# Shaping a minibinder against Sjögren's syndrome/scleroderma autoantigen 1

Our target is the protein annotated as Sjögren's syndrome/scleroderma autoantigen 1 in Nitrososphaera sp., possibly just one domain of it. The site we are looking at takes in a helix near its N-terminus, the loops that follow, and a helical region farther along the chain.

Here is the target: MSEESSRFKSAASLLLKGGSLINEACTKCGGVQVKFGGKITCINCGNETGVDLPKPSSPIVQSDLASAATAIEEKITSLAAEIKSESDIGIQKQKIELVQGYLGILERLRFLARQQ

And here is our starting binder, 65 residues with three helices: MNIANYTQEEWVEIVSRGIKKAMENRSKEVLEEARKILEEMAENAKTPWKKQLTKIGLEVIDELA

At the outset, the binder's first and third helices rest on target residues such as Phe8, Leu16, Leu21 and Val32. Every structure and outcome here comes from computer modelling, with nothing measured. Each design makes replacements in the binder and is compared with the best so far, which we call the baseline.

## 1. Glu9 to Met

We begin in the first helix, where Glu9 lies against the target's Asn23, and change it to Met. Predicted binding after this replacement improves, so it becomes our baseline.

Met9 keeps Asn23 and also reaches the target's Tyr102, while the binder's Tyr6 gains contacts with the target's Leu79 and Glu82. A flexible, nonpolar side chain probably suits the aromatic ring better than a carboxylate does.

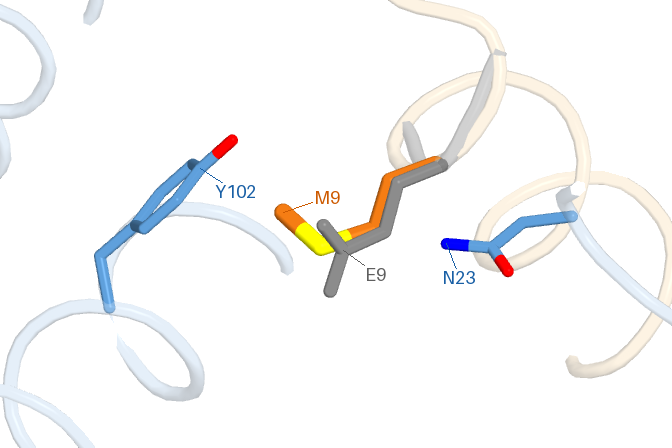
Glu9 to Met near the target's Asn23 and Tyr102, with the old binder laid onto the new pose, the old side chain gray, the new one orange and target residues blue. These views use one predicted model apiece and draw its polar contacts as dashes; only those that persist from model to model count as bonds in the text.

## 2. Glu40 to Ser, Val60 to Ala, Glu63 to Gln, Leu64 to Ile

Glu40, in the second helix, touches the target's Ile91. In the third, Val60 meets the target's Ala12, Leu15 and Leu16, and both Glu63 and Leu64 lean on Leu16. With these replacements in place, the binder is expected to bind better, and we carry all four forward.

Gln63 hydrogen-bonds to the target backbone at Lys9 and Ser13 and touches Ala12. Ala60 keeps only Ala12, Ile64 keeps Leu16, and Ser40 grazes Ile91. The new hydrogen bonds may outweigh the lost packing and a lost salt bridge from the binder's Lys36 to the target's Asp88, but no single replacement can take the credit.

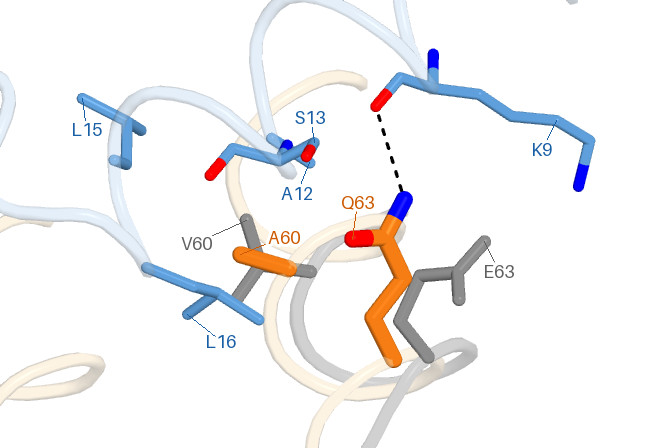
Val60 to Ala and Glu63 to Gln beside the target's Lys9, Ala12, Ser13, Leu15 and Leu16.

## 3. Glu13 to Leu, Arg17 to Pro, Glu59 to Asp, Gln63 to Arg

Glu13 touches the target's Leu98, while Arg17 and Glu59 form salt bridges with its Glu97 and Lys9. Gln63 makes the backbone bonds we just saw. Once these replacements are introduced, the modelled interaction weakens sharply.

Both salt bridges disappear, although Leu13 adds the target's Tyr102 and Arg63 still bonds to Lys9 and Ser13. The lost charge pairs and a helix-disrupting proline are likely suspects.

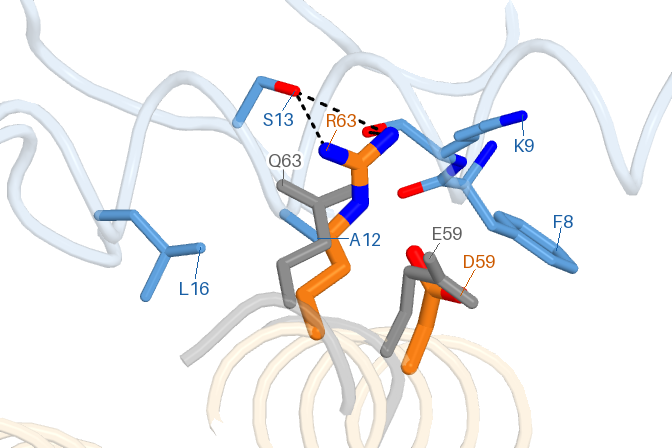
Gln63 to Arg and Glu59 to Asp near the target's Phe8, Lys9, Ala12, Ser13 and Leu16.

## 4. Ile3 to Tyr, Lys36 to Arg

Ile3, in the binder's opening loop, sits against the target's Ile91. Lys36, in the second helix, now has no lasting partner. The computed verdict on this pair is much worse binding.

Tyr3 only brushes the target's Gln94, Arg36 finds no steady contact, and the binder's Tyr6 leaves the target's Leu79 and Glu82. The opening loop seems to have come loose.

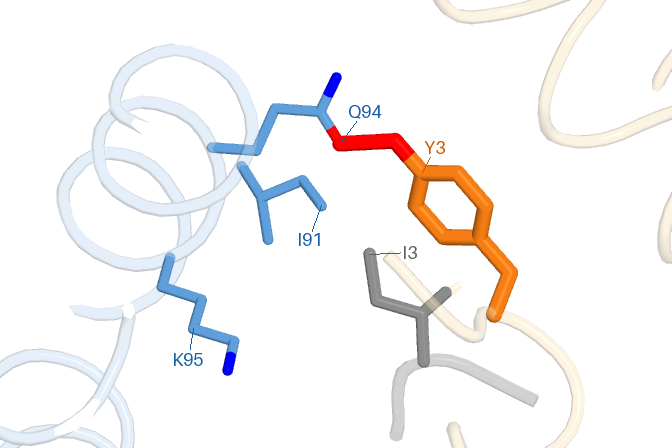
Ile3 to Tyr with the target's Ile91, Gln94 and Lys95.

## 5. Ile3 to Tyr

Now we take Ile3 to Tyr alone, again changing the residue that meets the target's Ile91. The bottom line is far poorer predicted binding.

Tyr3 has no stable partner, and the binder's Tyr6 loses the same contacts. So this replacement is enough to cause a large drop, perhaps because the ring cannot fit where a compact, branched side chain does.

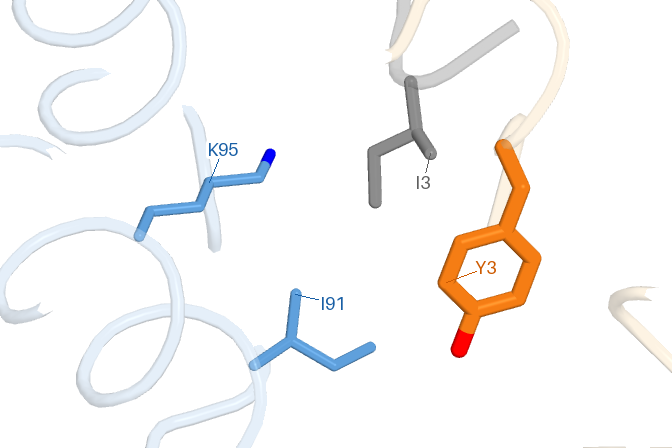
Ile3 to Tyr near the target's Ile91 and Lys95.

## 6. Tyr6 to Met

In the same loop, Tyr6 touches the target's Leu79, Glu82 and Leu98 and hydrogen-bonds to Glu82. Predicted binding after the change to Met is greatly reduced.

Met6 holds none of these, and the binder's Met9, Glu10 and Ile14 each lose a contact too. Tyrosine offers a ring for the leucines and a hydroxyl for the carboxylate, a combination that appears to anchor this region.

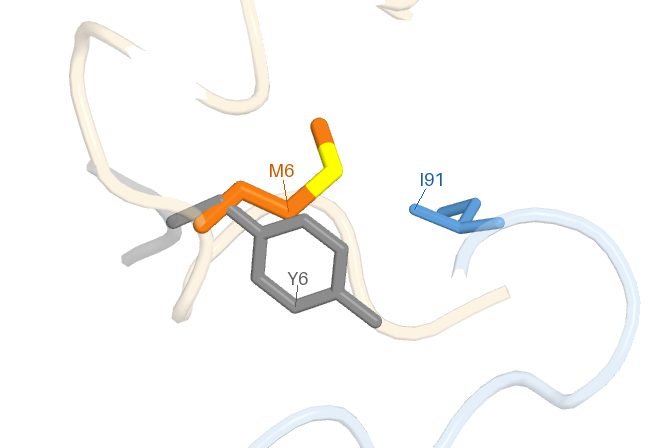
Tyr6 to Met with the target's Ile91, the old binder laid onto the new pose.

## 7. Lys20 to Arg, Lys36 to Arg

Neither Lys20, in the first helix, nor Lys36 holds a steady contact with the target. With arginine at both positions, the binder is expected to bind better, and this is our new baseline.

Arg36 forms a salt bridge with the target's Asp88, while Arg20 stays unpaired. The bridge is a plausible explanation, since arginine's broad charged group suits a carboxylate. But Arg20 arrives with it, and Arg36 makes no such bridge alongside Tyr3 in design 4.

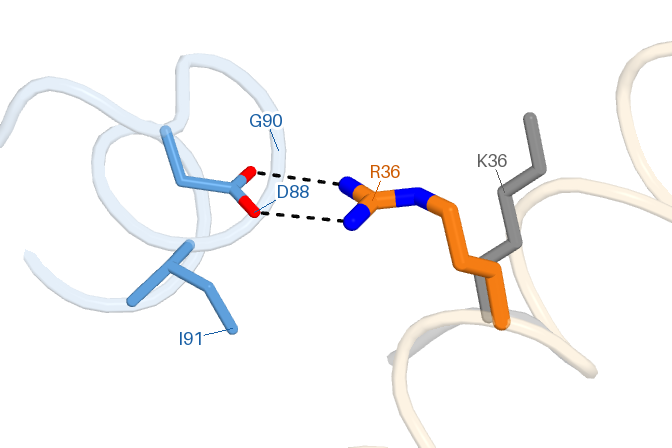
Lys36 to Arg near the target's Asp88, Gly90 and Ile91.

## 8. Asn2 to Ala, Ile3 to Ser, Met23 to Phe, Glu33 to Asp

Asn2, Ile3 and Met23 touch the target's Glu82, Ile91 and Leu16, respectively, and Glu33 skims its Gly90. Once all four are replaced, the modelled interaction becomes much weaker.

Ala2, Ser3 and Asp33 have no steady partners, Phe23 hardly reaches Leu16, and the binder's Tyr6 loses its leucine contacts. We cannot separate the causes, but another loss at position 3 fits a preference for isoleucine.

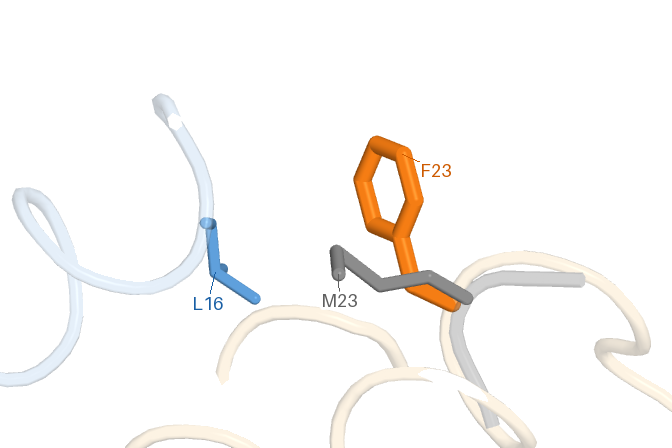
Met23 to Phe beside the target's Leu16, with the old binder laid onto the new pose.

## 9. Val15 to Trp, Ile19 to Phe, Ile56 to Leu, Ala60 to Trp

Val15 meets the target's Leu21, and Ile19 lightly touches its Leu15 and Leu16. Ile56 nestles among the target's Phe8, Ala11, Val32 and Ile43, and Ala60 faces its Ala12. The computed verdict is far worse binding.

The model cannot place this binder with confidence, so we have no new contacts to read. Three added aromatic side chains may simply overcrowd the surface.

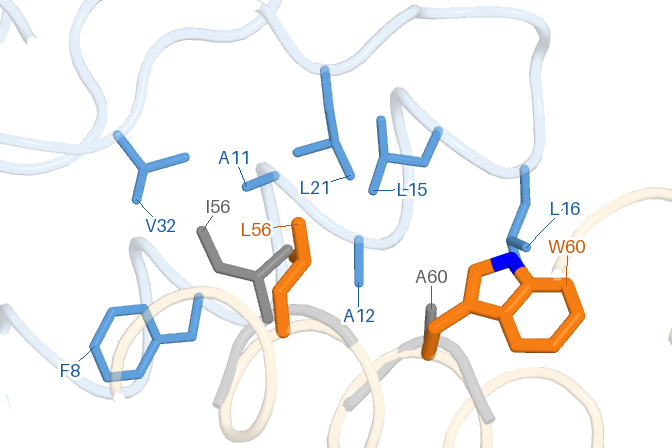
Ile56 to Leu and Ala60 to Trp, laid onto the earlier design's pose, with the target's Phe8, Ala11, Ala12, Leu15, Leu16, Leu21 and Val32.

## 10. Ile14 to Val

Ile14, in the first helix, lies against the target's Gln94 and Leu98, and valine is one carbon smaller. The upshot is much poorer predicted binding.

Val14 keeps both partners, though the binder's Ile3 loses the target's Ile91. Looser packing is possible, but the contacts do not explain so large a drop.

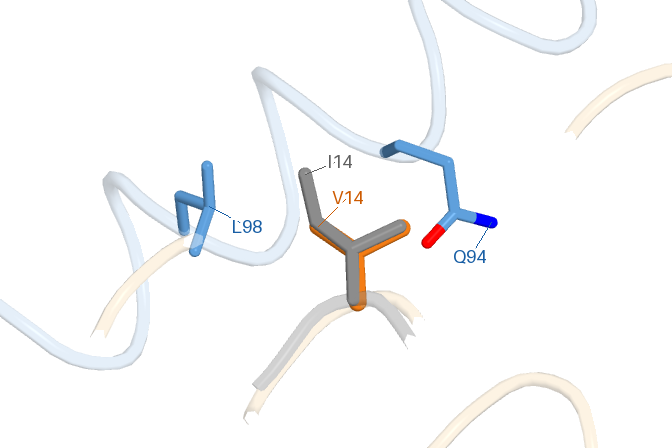
Ile14 to Val against the target's Gln94 and Leu98.

## 11. Ile19 to Phe, Gln52 to Ile

Ile19 just grazes the target's Leu15 and Leu16. Gln52, in the third helix, touches the target's Phe8 and hydrogen-bonds to its Asn44 and Val32 backbone. Predicted binding after these replacements falls steeply.

Phe19 now rests on both leucines, but Ile52 retains only packing against Val32, and the binder's Lys21 loses its salt bridge to the target's Glu97. The extra nonpolar contact probably cannot repay the lost polar ones, though neither replacement is tested alone.

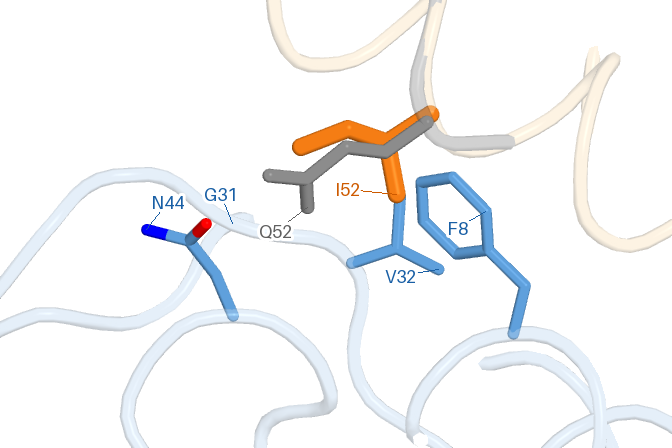
Gln52 to Ile among the target's Phe8, Gly31, Val32 and Asn44.

## 12. Glu10 to Ala

Glu10, in the first helix, forms a salt bridge with the target's Lys75, hydrogen-bonds to its Tyr102, and lies against that ring and Leu98. With alanine in place, the binder is expected to bind far less well.

Only the Leu98 contact survives, and the binder's Ile3 and Tyr6 lose contacts as well. Alanine has neither reach nor charge, and either could matter.

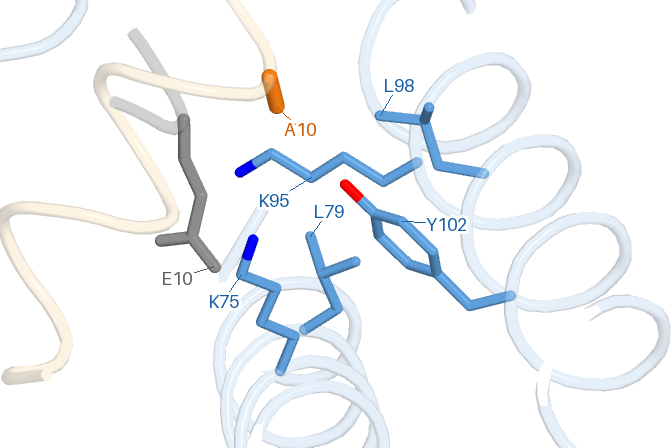
Glu10 to Ala with the target's Lys75, Leu79, Lys95, Leu98 and Tyr102.

## 13. Arg17 to Ser

Farther along that helix, Arg17 lies against the target's Glu97 and pairs with its charge. Once serine is introduced, the modelled interaction weakens.

Ser17 still hydrogen-bonds to Glu97, but that seems only a partial substitute for a long, positively charged side chain.

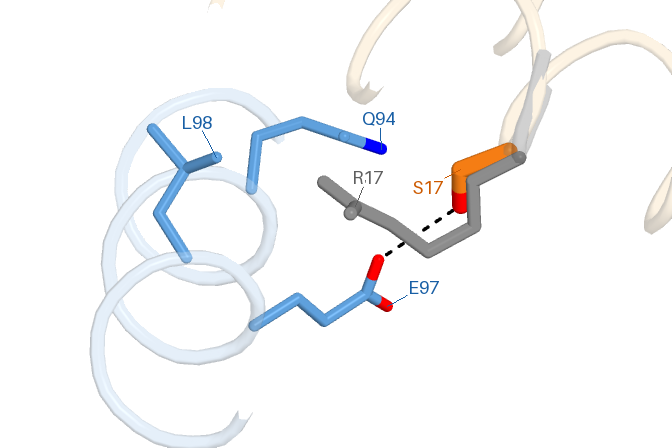
Arg17 to Ser near the target's Gln94, Glu97 and Leu98.

## 14. Val12 to Ile, Leu53 to Ala, Lys55 to Val, Glu59 to Ala

Val12 touches the target's Leu21, Leu53 its Leu21 and Val32, and Lys55 its Phe8. Glu59 makes the salt bridge to the target's Lys9. The computed verdict on these four is worse binding.

Ile12 extends to the target's Ile22 and Asn23, and Val55 keeps Phe8. However, both alanines make only faint contact, and the salt bridge is gone. Those losses plausibly outweigh the gains.

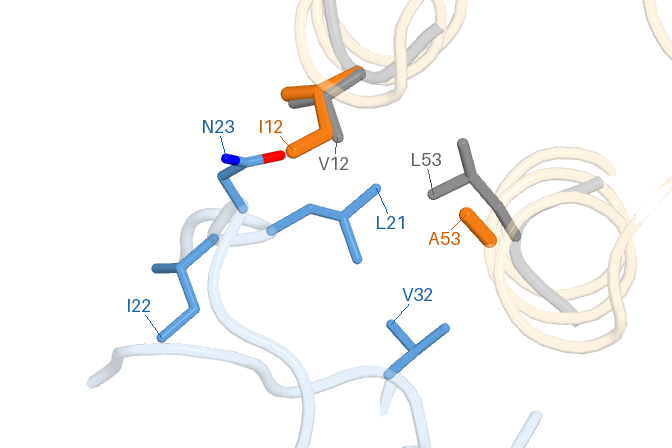
Val12 to Ile and Leu53 to Ala by the target's Leu21, Ile22, Asn23 and Val32.

## 15. Asn2 to Asp

Asn2, in the opening loop, touches the target's Glu82, and aspartate adds a negative charge. The bottom line is that predicted binding is about the same, so we keep the baseline.

Asp2 still touches Glu82 despite their like charges. Near the chain's end, water may soften the repulsion.

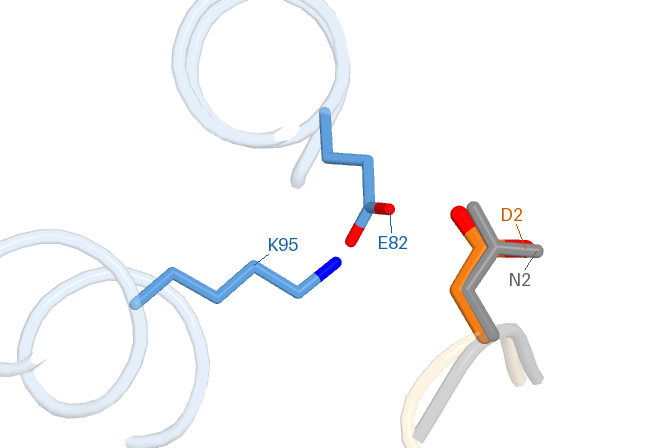
Asn2 to Asp near the target's Glu82 and Lys95.

## 16. Glu10 to Gln

We return to Glu10, partner of the target's Lys75, Leu98 and Tyr102, and keep its size while removing its charge. Predicted binding after this replacement is greatly reduced.

Gln10 loses the salt bridge and hydrogen bond and only skims Leu98 and Tyr102. Taken with the alanine result, this suggests that the carboxylate itself matters.

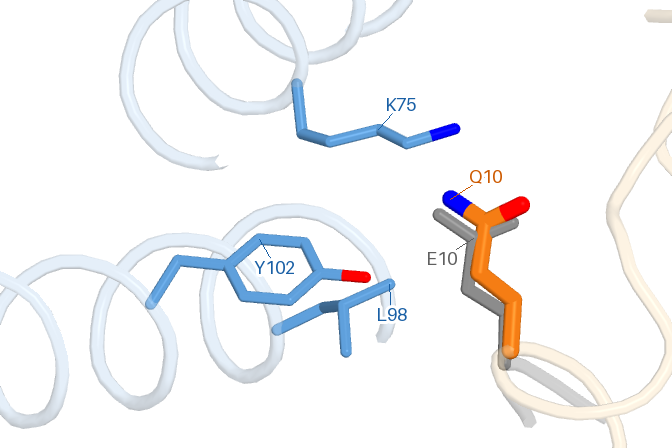
Glu10 to Gln with the target's Lys75, Leu98 and Tyr102.

## 17. Ile37 to Leu

Ile37, in the second helix, fits against the target's Gly90, Ile91 and Gln94. With its isomer leucine in place, the binder is expected to bind much more weakly.

Leu37 keeps only Gln94, while the binder's Ile3 and Arg36 lose the target's Ile91 and Asp88. Size is unchanged, so the position of the branch is probably what counts.

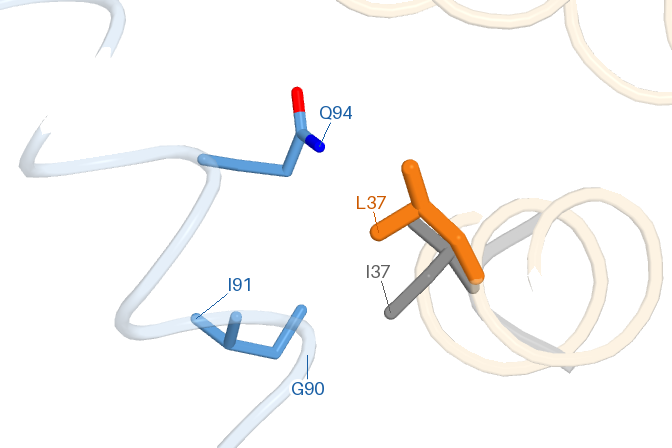
Ile37 to Leu against the target's Gly90, Ile91 and Gln94.

## 18. Gln8 to Met, Ala60 to Pro

Gln8, in the first helix, hydrogen-bonds to the target backbone at Asn23, and Ala60 touches the target's Ala12. Once both are replaced, the modelled interaction weakens greatly.

No reliable pose emerges, so any explanation is tentative. Methionine cannot donate that hydrogen bond, and proline may distort the third helix.

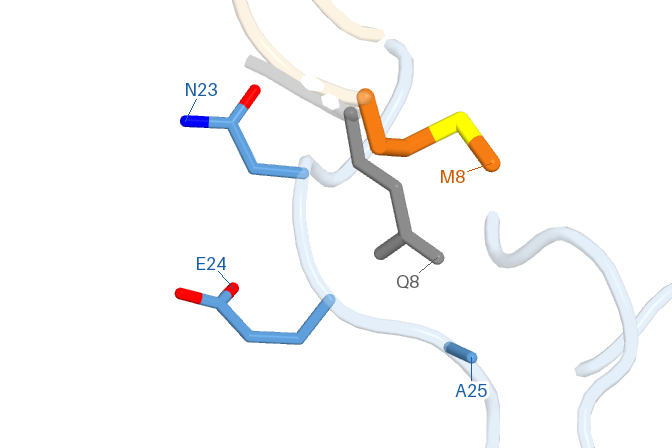
Gln8 to Met, laid onto the earlier design's pose, near the target's Asn23, Glu24 and Ala25.

## 19. Arg17 to Leu, Gln63 to Val

Arg17 pairs with the target's Glu97, and Gln63 bonds to the target backbone at Lys9 and Ser13. The computed verdict on making both nonpolar is far worse binding.

The binder shifts, with Leu17 landing on the target's Leu65, Val63 touching its Leu16, and the opening loop losing earlier partners. These polar contacts may help fix the binder's orientation.

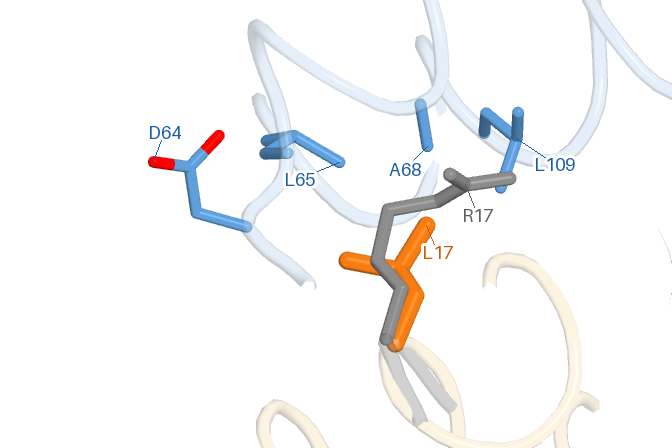
Arg17 to Leu, with the old binder laid onto the new pose, near the target's Asp64, Leu65, Ala68 and Leu109.

## What this target wants

The best binder overall is design 7, which has a confidently modelled interface and is predicted to bind far better than the start. It carries Met9, Arg20, Arg36, Ser40, Ala60, Gln63 and Ile64.

Its sequence is: MNIANYTQMEWVEIVSRGIRKAMENRSKEVLEEARRILESMAENAKTPWKKQLTKIGLEAIDQIA

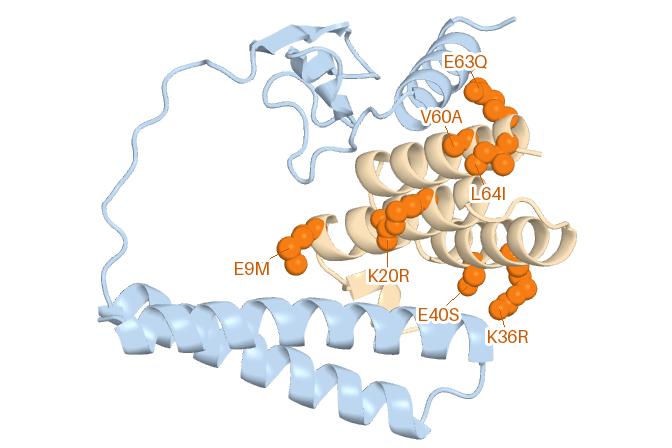
The whole final complex, with the target pale blue, the binder pale orange and side chains that differ from the start as orange spheres.

The predictions favor a binder that holds two patches. On the target's later helical region, single replacements give the clearest evidence. The binder does best with Tyr6 reaching the target's Leu79 and Glu82, Met9 beside its Tyr102, a carboxylate at position 10 for its Lys75, and Arg17 for its Glu97. Isoleucine is favored at binder positions 3, 14 and 37, around the target's Ile91, Gln94 and Leu98. Arg36 may add a useful bridge to the target's Asp88, while binder position 2 accepts Asn or Asp.

On the target's N-terminal helix and loops, our evidence comes from grouped replacements and is less certain. It favors aliphatic side chains at binder positions 15, 53 and 56, a small residue at 60, glutamines at 8, 52 and 63 for backbone hydrogen bonds, and Glu59 opposite the target's Lys9.

The predictions argue against crowding the interface with aromatics, putting proline in the helices, and trading paired polar groups for nonpolar ones. Even swapping isoleucine for valine or leucine can be costly in these models.